# Reshaping a nanobody's interface with a Faecalibaculum methyltransferase domain protein

The surface this nanobody covers combines a helical face, neighboring strands and a loop near the target's N-terminus, mixing greasy side chains with polar and charged ones. The target is a methyltransferase small domain-containing protein from Faecalibaculum. All structures and binding outcomes described here come from computer prediction, not from experiment.

Target sequence: MTESGLEKKTGPEMEAEKPLRQDWFLDPDRRIWQQPDHFRFNTDTALLAKFMVIRPGETVIDIGTNNGVLLVYADDSHPAFMTGIELLHEPAQVARLNLSVCRSPWEILEQPVQQVMDRKADVVISNPPYFSLRATDRKTPLTLRQQGRAEFHLTLGELCEAASRFLNDGGRFYLVHRPDRLQEILTVLEKHHLIVKRLQLVYDRRDSLCKSLLVEARKNGRTGGLVMEPPLWIGVAAGDGNEERSGDSGCRLGEPDTLAV

Starting nanobody: EVQLVESGGGLVQPGGSLRLSCAASGSISNFDLMAWYRQAPGKGRELVAGILSSGIIVYADSVKGRFTISRDNAKNTLYLQMNSLRPEDTAVYYCAFISTGGVTGRHERYWGQGTLVTVSS

Predicted structure:
């Protein structure tokens, strides 16, 4: 194990870490503290939030919760309990700050997801990072920002195993991911008894390639009956035609996703 | 077990100042957040100012530049200095400490009883 978690003796002291800032998430009244040097919520985060369905009284686990934004959003649905799993201490602190104003009971677990064995939920959600720092980038020391971006580098198999372990029978797993991994996603979900029931494909424009995949799977669901939701176009009307809308805003779905002035 | 006792609330005119205190009884070994919250009538509870265990201080936009949070470690007391008070600052103010969850990750939240601040002519 040459690659360890955060180590003070090998990492540089990051004297340039920026102050926390508040940004909107899908509503001017939902303000989320974010560390600019950590992973920040983006378009996929907002898409997942709008796609997932949480009902009053359900319990929720967010795997790789980072700053807790999805749980803050989930709080509007009045869950009975919310658990965030986040390995890195600094993002977990920010998550606790954000959840501090939530009405539902909550906890943030600073553990590897593989070590969380005694939690169950009706809903599991995850917005995993898209790229890997596992192979080619390990030779270079990671900054705290880079570690934050890589903090949720579970394999899809490990993620689905954990989600299946956490879910009550008939519970739902919500995932946002890359469309070019669709075959693998479906295969690994089924291997772990997570049967896909809803899919939605997301595009920037009418004639663009699919940008994001939204998945709802049900623990021990019956096969068949898959609902392919109407496609979602997020780069609407204006025909802006650039990639800038990906990644940094997260909520162009009819509302600003940046901090209001 | 930690008990929090707030003091310093009261009636003040617009433009005035108040200093809230939150004395903690008992040992506070590790915390994630020490903070002041407020709740206006008919509104949800909102964060006003907080100190994270990293030493980072945050303020709600509505109070930035007017309020100052501080802690006296020797007295185990959290303060909120409120200057240039406005009628919209009228609320019950709560002190809270959120401890770390240890190996289980569960945290304990401690709340004070609240102290009323009324800003009115």

Numbering runs sequentially along each chain and follows no antibody scheme. At the outset, the binder's CDR1 rests on the target's Arg96 and Leu97, CDR2 meets Leu20, Trp33 and Gln93, and CDR3 lies against Trp106 and Glu107. Each mutant is built on, and compared with, the best design so far, called the incumbent.

## The CDR3 and CDR1 edges

The first mutant changes the binder's Arg109 to Gln in CDR3, and the predicted effect is positive. Arginine lies against the target's Trp106, whereas glutamine only grazes it, and the binder's Ser54 gains a hydrogen bond to the target's Gln93. The local contact does not explain the gain, but Gln109 is carried forward.

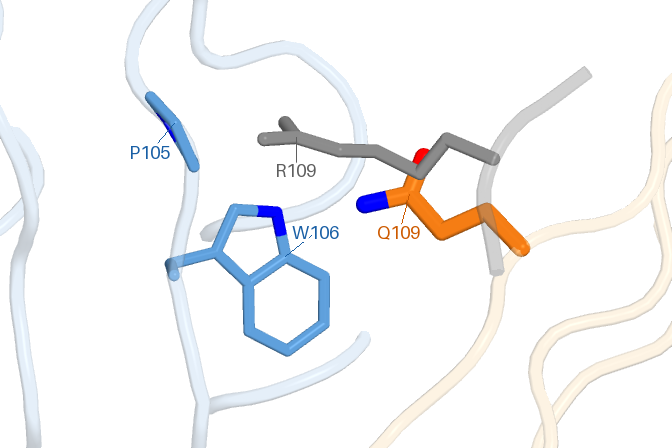
Arg109 to Gln near the target's Pro105 and Trp106, with the old side chain gray, the new one orange and target residues blue. In every panel, a dashed line is a polar contact in that particular model; the text goes by what most predictions agree on, which may be fewer bonds.

Changing Asp32 to Gln in CDR1 together with Ile98 to Phe in CDR3 makes the nanobody more likely to bind, by the model. Gln32 still leans on the target's Arg96 but gives up aspartate's salt bridge to it and hydrogen bond to Gln93. It also removes a negative charge near the target's Glu110. Phe98, like isoleucine, touches the target's Ser100 and Trp106. Relieved repulsion or a broader ring could be responsible, and both replacements join the incumbent.

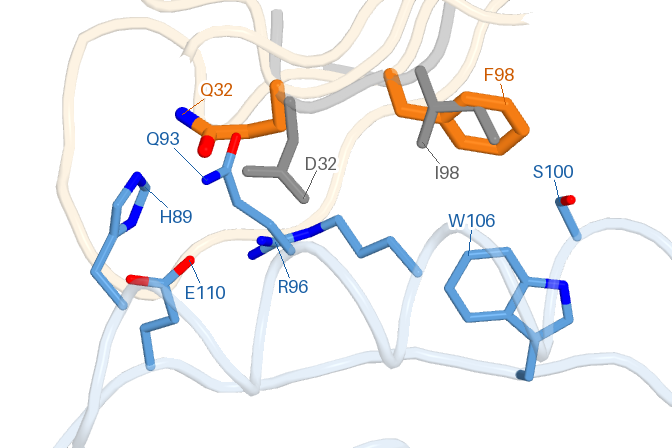
Asp32 to Gln and Ile98 to Phe, with the target's Gln93, Arg96, Ser100, Trp106 and Glu110.

## CDR2 between the target's loop and helix

Val58 to Gly in CDR2, paired with Thr104 to Val in CDR3, is favored by the calculation. Val58 presses on the target's Leu20, Trp33 and Leu97, while glycine just brushes the first two. Position 104 loses a faint contact with the target's Glu110.

The nanobody also moves. Its Ile57 forms a backbone-to-backbone hydrogen bond with the target's Leu20, and its Ser54 bonds to Glu90, while its Gln32 leaves Arg96 and its His107 leaves Trp106. Removing the valine side chain may let CDR2 settle closer, although neither replacement is tested alone. Both are kept.

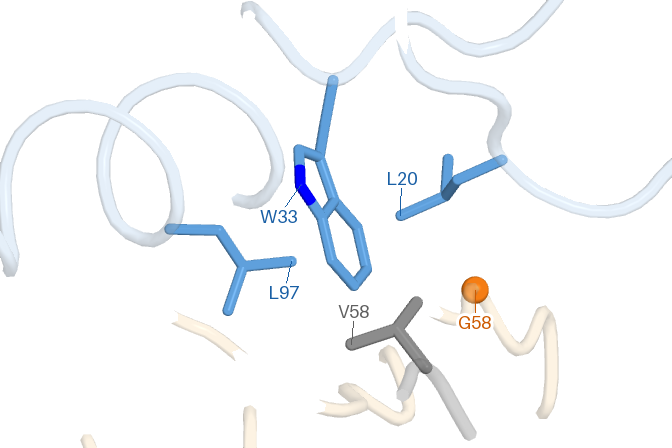
Val58 to Gly, with the target's Leu20, Trp33 and Leu97.

Gln32 to Phe with Leu52 to Phe is expected to reduce affinity sharply. In the incumbent, Gln32 hydrogen bonds to the target's His89, and Leu52 of CDR2 nestles against Leu20 and Gln93. The mutant cannot be placed reliably on the target, perhaps because one ring removes a hydrogen bond and the other fits poorly.

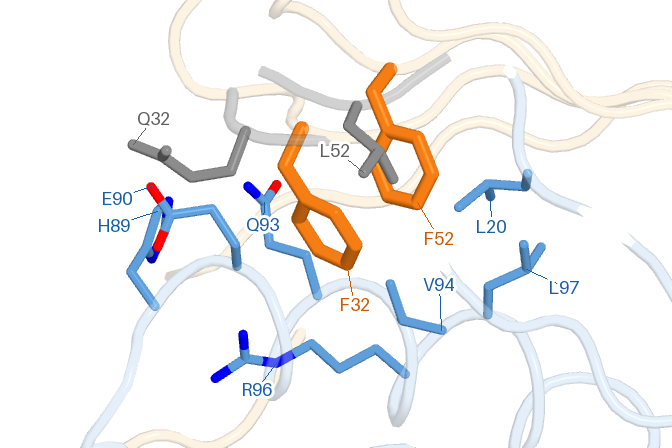
Gln32 to Phe and Leu52 to Phe, with the target's Leu20, His89, Gln93 and Arg96.

For Ser54 to Pro and Ile56 to Val, both in CDR2, the predicted effect is strongly negative. Proline cannot make serine's hydrogen bond to the target's Glu90. Isoleucine spans the target's Glu17, Pro19, Leu20 and Gln35, but the shorter valine retains only Leu20. The binder shifts and its Ser53 loses hydrogen bonds to His89 and Gln93, so either replacement could be at fault.

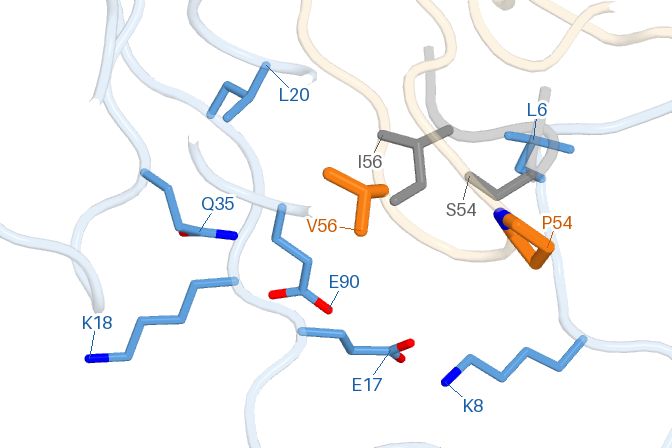
Ser54 to Pro and Ile56 to Val, with the target's Glu17, Leu20, Gln35 and Glu90.

A mutant combining Leu52 to Ala and Gly58 to Lys is far less likely to bind, by the model, and yields no dependable complex. Alanine probably cannot cover the target's Leu20 and Gln93 as leucine does, while lysine brings bulk and charge toward the hydrophobic Leu20 and Trp33.

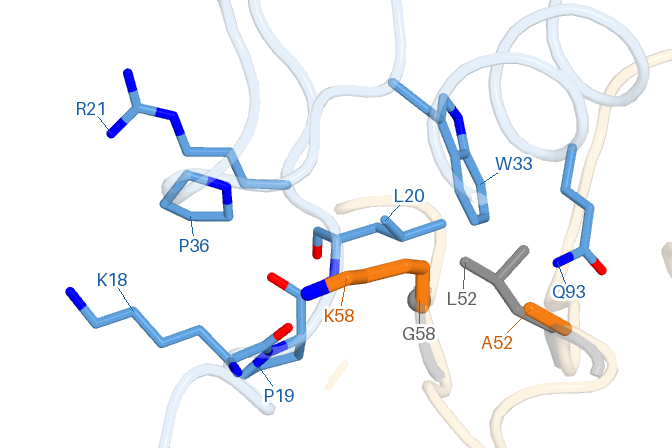
Leu52 to Ala and Gly58 to Lys, overlaid on the incumbent's pose near the target's Leu20, Trp33 and Gln93.

The calculation heavily disfavors Gly50 to Asp in CDR2 alongside Leu52 to Ile, leaving the binding position uncertain. Gly50 sits at the edge of the target's Trp33, where a carboxylate might be costly to bury. Isoleucine is as greasy as leucine but branches nearer the backbone, which could also spoil the fit.

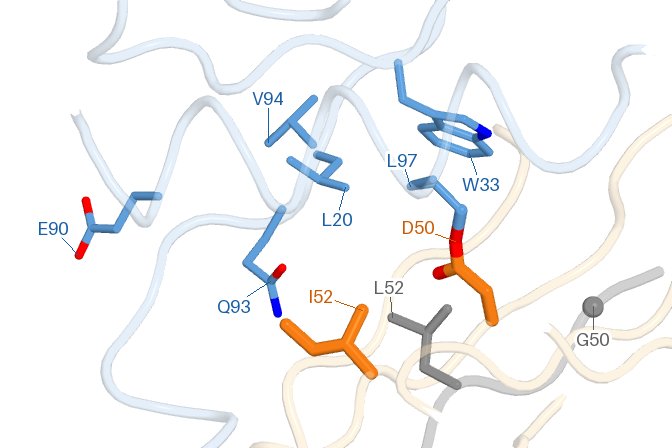
Gly50 to Asp and Leu52 to Ile, with the target's Leu20, Trp33 and Gln93.

Gly58 to Phe, on its own, is expected to cut affinity severely. An aromatic ring might seem a natural partner for the target's Leu20 and Trp33, yet no credible pose emerges. The light contact that glycine makes with them probably reflects a lack of room, so this is not a cavity to fill.

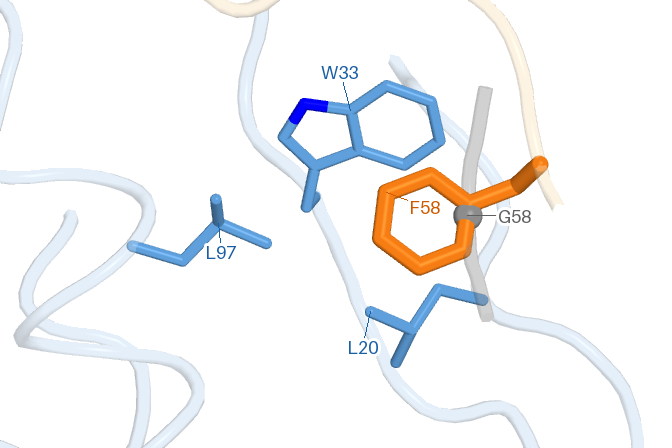
Gly58 to Phe, with the target's Leu20, Trp33 and Leu97.

With Gly58 to Ile and Phe98 to Leu, the nanobody becomes much less likely to bind, by the model. Ile58 recovers valine's old contacts with the target's Leu20, Trp33 and Leu97, and Leu98 trades Ser100 for Arg96 while staying on Trp106. However, the binder is displaced: its Leu33 and Leu52 leave the target's Gln93, and its Ser53 lets go of His89. Blame cannot be divided, but good local packing seems to come at the expense of the wider fit.

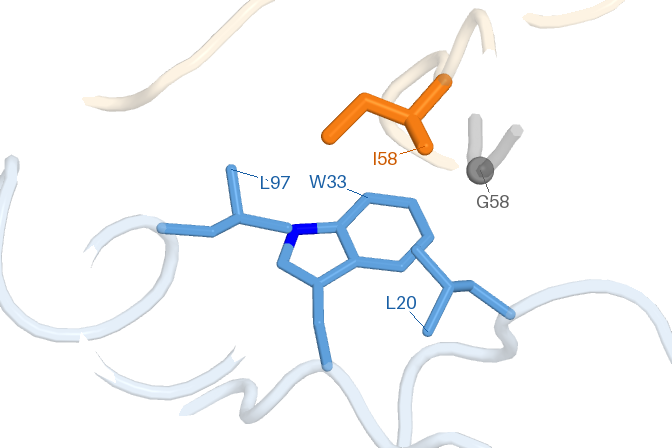
Gly58 to Ile, with the target's Leu20, Trp33 and Leu97.

## The CDR3 rim

Gly105 to Asp leaves predicted binding essentially unchanged. Glycine skims the target's Ile108, Leu109 and Gln111, and aspartate finds no lasting partner. This position appears peripheral, and the incumbent keeps its glycine.

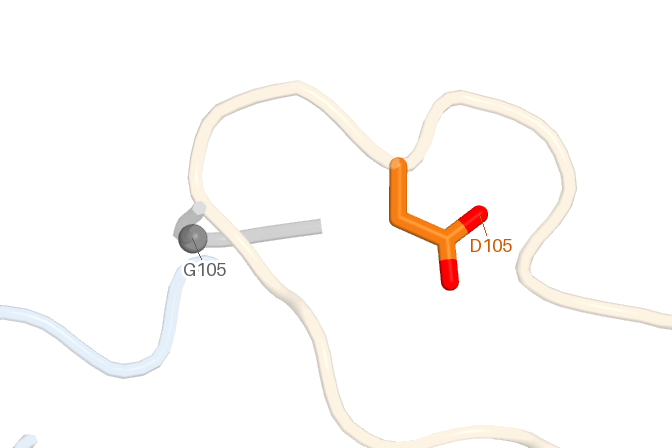
Gly105 to Asp, with the incumbent overlaid on the mutant's pose and no target residue near enough to draw.

## CDR2 and its hydrogen bonds

Leu52 to Arg plus Ser54 to His has a large negative predicted effect, and the mutant has no well-defined pose. Arginine puts a charge where leucine meets the target's Leu20, and histidine replaces the small hydroxyl that bonds to Glu90. Although the acidic Glu90 could in principle welcome either newcomer, size or shape may get in the way.

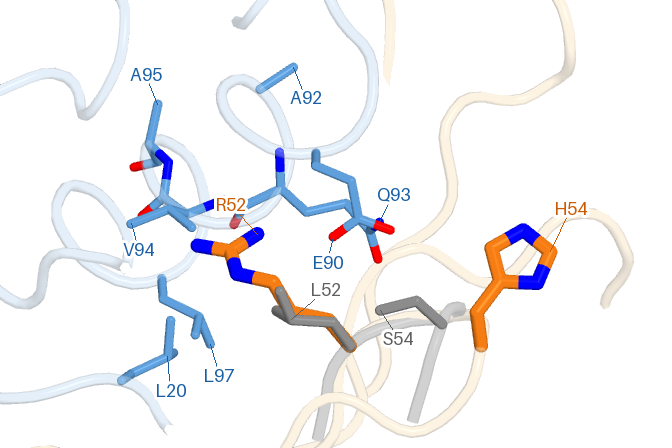
Leu52 to Arg and Ser54 to His, overlaid on the incumbent's pose near the target's Leu20, Glu90 and Gln93.

Ile57 to Thr is disfavored by the calculation. The backbone hydrogen bond to the target's Leu20 survives, but the binder's Ser53 loses its bond to His89. Isoleucine may help hold CDR2 in shape, though the contacts do not show how.

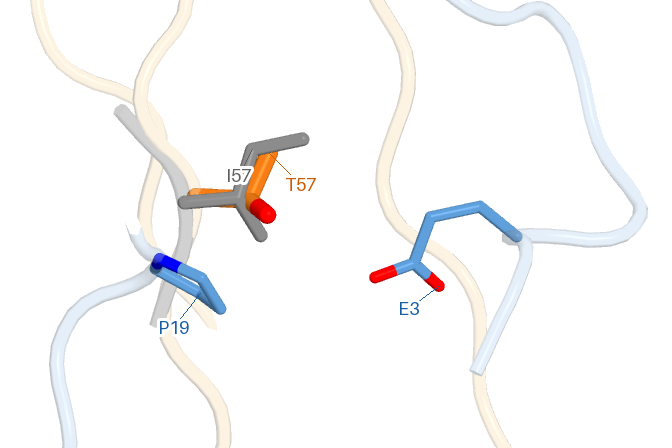
Ile57 to Thr, with the incumbent overlaid on the mutant's pose near the target's Glu3 and Pro19.

Ser54 to Trp alone is expected to lower affinity greatly, with no trustworthy arrangement of the two chains. A large indole replaces the hydroxyl that bonds to the target's Glu90. Together with the proline and histidine mutants, this suggests that the site suits a small hydrogen bond donor.

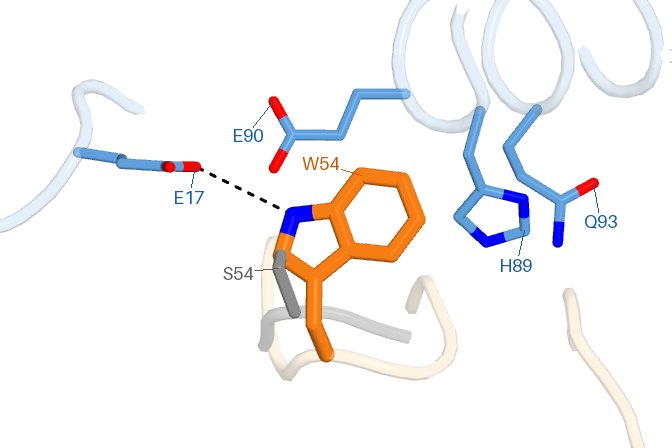
Ser54 to Trp, with the target's Glu17, His89, Glu90 and Gln93.

## Contacts with the target's Trp106 and Leu20

Gln109 to Arg, which restores the starting residue, is expected to enhance affinity. Both side chains touch the target's Trp106 in this setting, and arginine can lay its positive charge against an aromatic ring. Elsewhere, the binder's Tyr37 switches its hydrogen bond from the target's Ser100 to the Leu97 backbone, Leu52 reaches Val94, and Phe98 exchanges Trp106 for Arg96. Since the opposite replacement helped earlier, the preference seems to depend on the surrounding sequence and pose. This mutant becomes the incumbent.

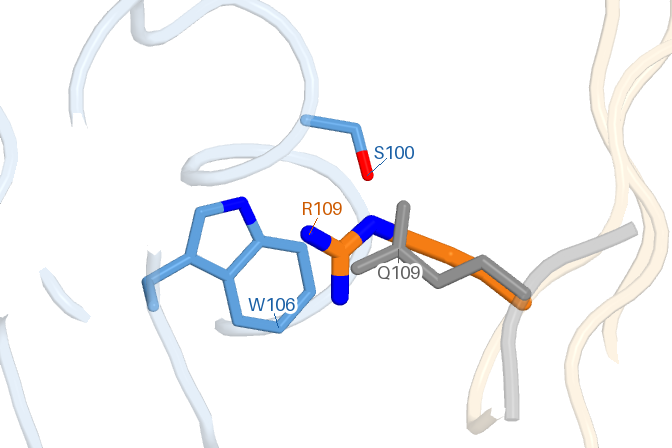
Gln109 to Arg, with the target's Ser100 and Trp106.

Ile56 to Asn, combined with Arg109 to Gln, is strongly disfavored by the calculation. Asparagine only grazes the target's Glu17, Leu20 and Gln35, which isoleucine covers along with Pro19. Gln109 loosens from Trp106, and the binder's Leu33 comes away from Gln93 and Arg96. The drop is larger than the gain just seen for Arg109, which suggests that losing the hydrophobic side chain at 56 contributes.

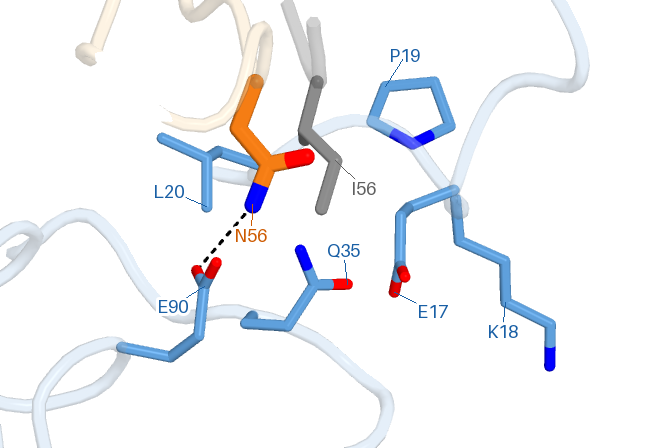
Ile56 to Asn, with the target's Glu17, Pro19, Leu20 and Gln35.

Leu52 to Asn makes binding far less likely, by the model, and no convincing complex forms. The incumbent's leucine touches the target's Leu20, Glu90, Gln93 and Val94, linking loop and helix. Asparagine is similar in size but polar, so this single replacement points to a need for hydrophobic packing here.

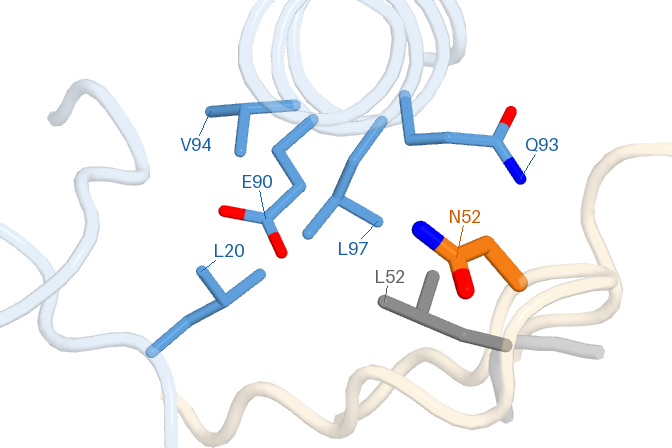
Leu52 to Asn, with the target's Leu20, Glu90, Gln93 and Val94.

## What the target asks of a binder

The best design overall is the Gln109 to Arg mutant, which differs from the start by Asp32 to Gln, Val58 to Gly, Ile98 to Phe and Thr104 to Val. Its interface is modelled with confidence, and it is predicted to be far more likely to bind than the starting nanobody.

Final nanobody: EVQLVESGGGLVQPGGSLRLSCAASGSISNFQLMAWYRQAPGKGRELVAGILSSGIIGYADSVKGRFTISRDNAKNTLYLQMNSLRPEDTAVYYCAFFSTGGVVGRHERYWGQGTLVTVSS

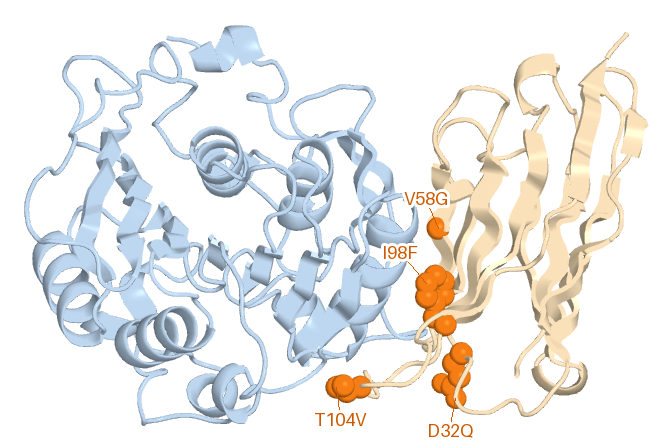
The final complex, with the target pale blue, the binder pale orange and side chains that differ from the start as orange spheres.

The predictions favor a closely fitted CDR2. They prefer leucine at 52 between the target's Leu20 and Val94, isoleucine at 56 against the loop, and serines at 53 and 54 bonding to Gln93 and Glu90. Isoleucine is also preferred at 57, whose backbone pairs with Leu20, and glycine at 58 appears to permit that close approach.

Around this core, the binder's Leu33, Leu47 and Phe98 surround the target's Leu97, Tyr37 rests on Ser100 and Val101, and Asp61 forms a salt bridge with Arg31. Of these positions, only 98 is varied, and always with a second replacement. Neutral Gln32 belongs to a favored pair, arginine is preferred beside the target's Trp106 in the final setting, and positions 104 and 105 offer little direct contact.

The calculations argue against bulk at 54 or 58 and a polar residue at 52. Paired replacements add weaker warnings against other shapes at 52, shorter side chains at 56 and a charge at 50. Above all, they favor preserving the way CDR2 sits across the target's loop and helix over adding contact at any one position.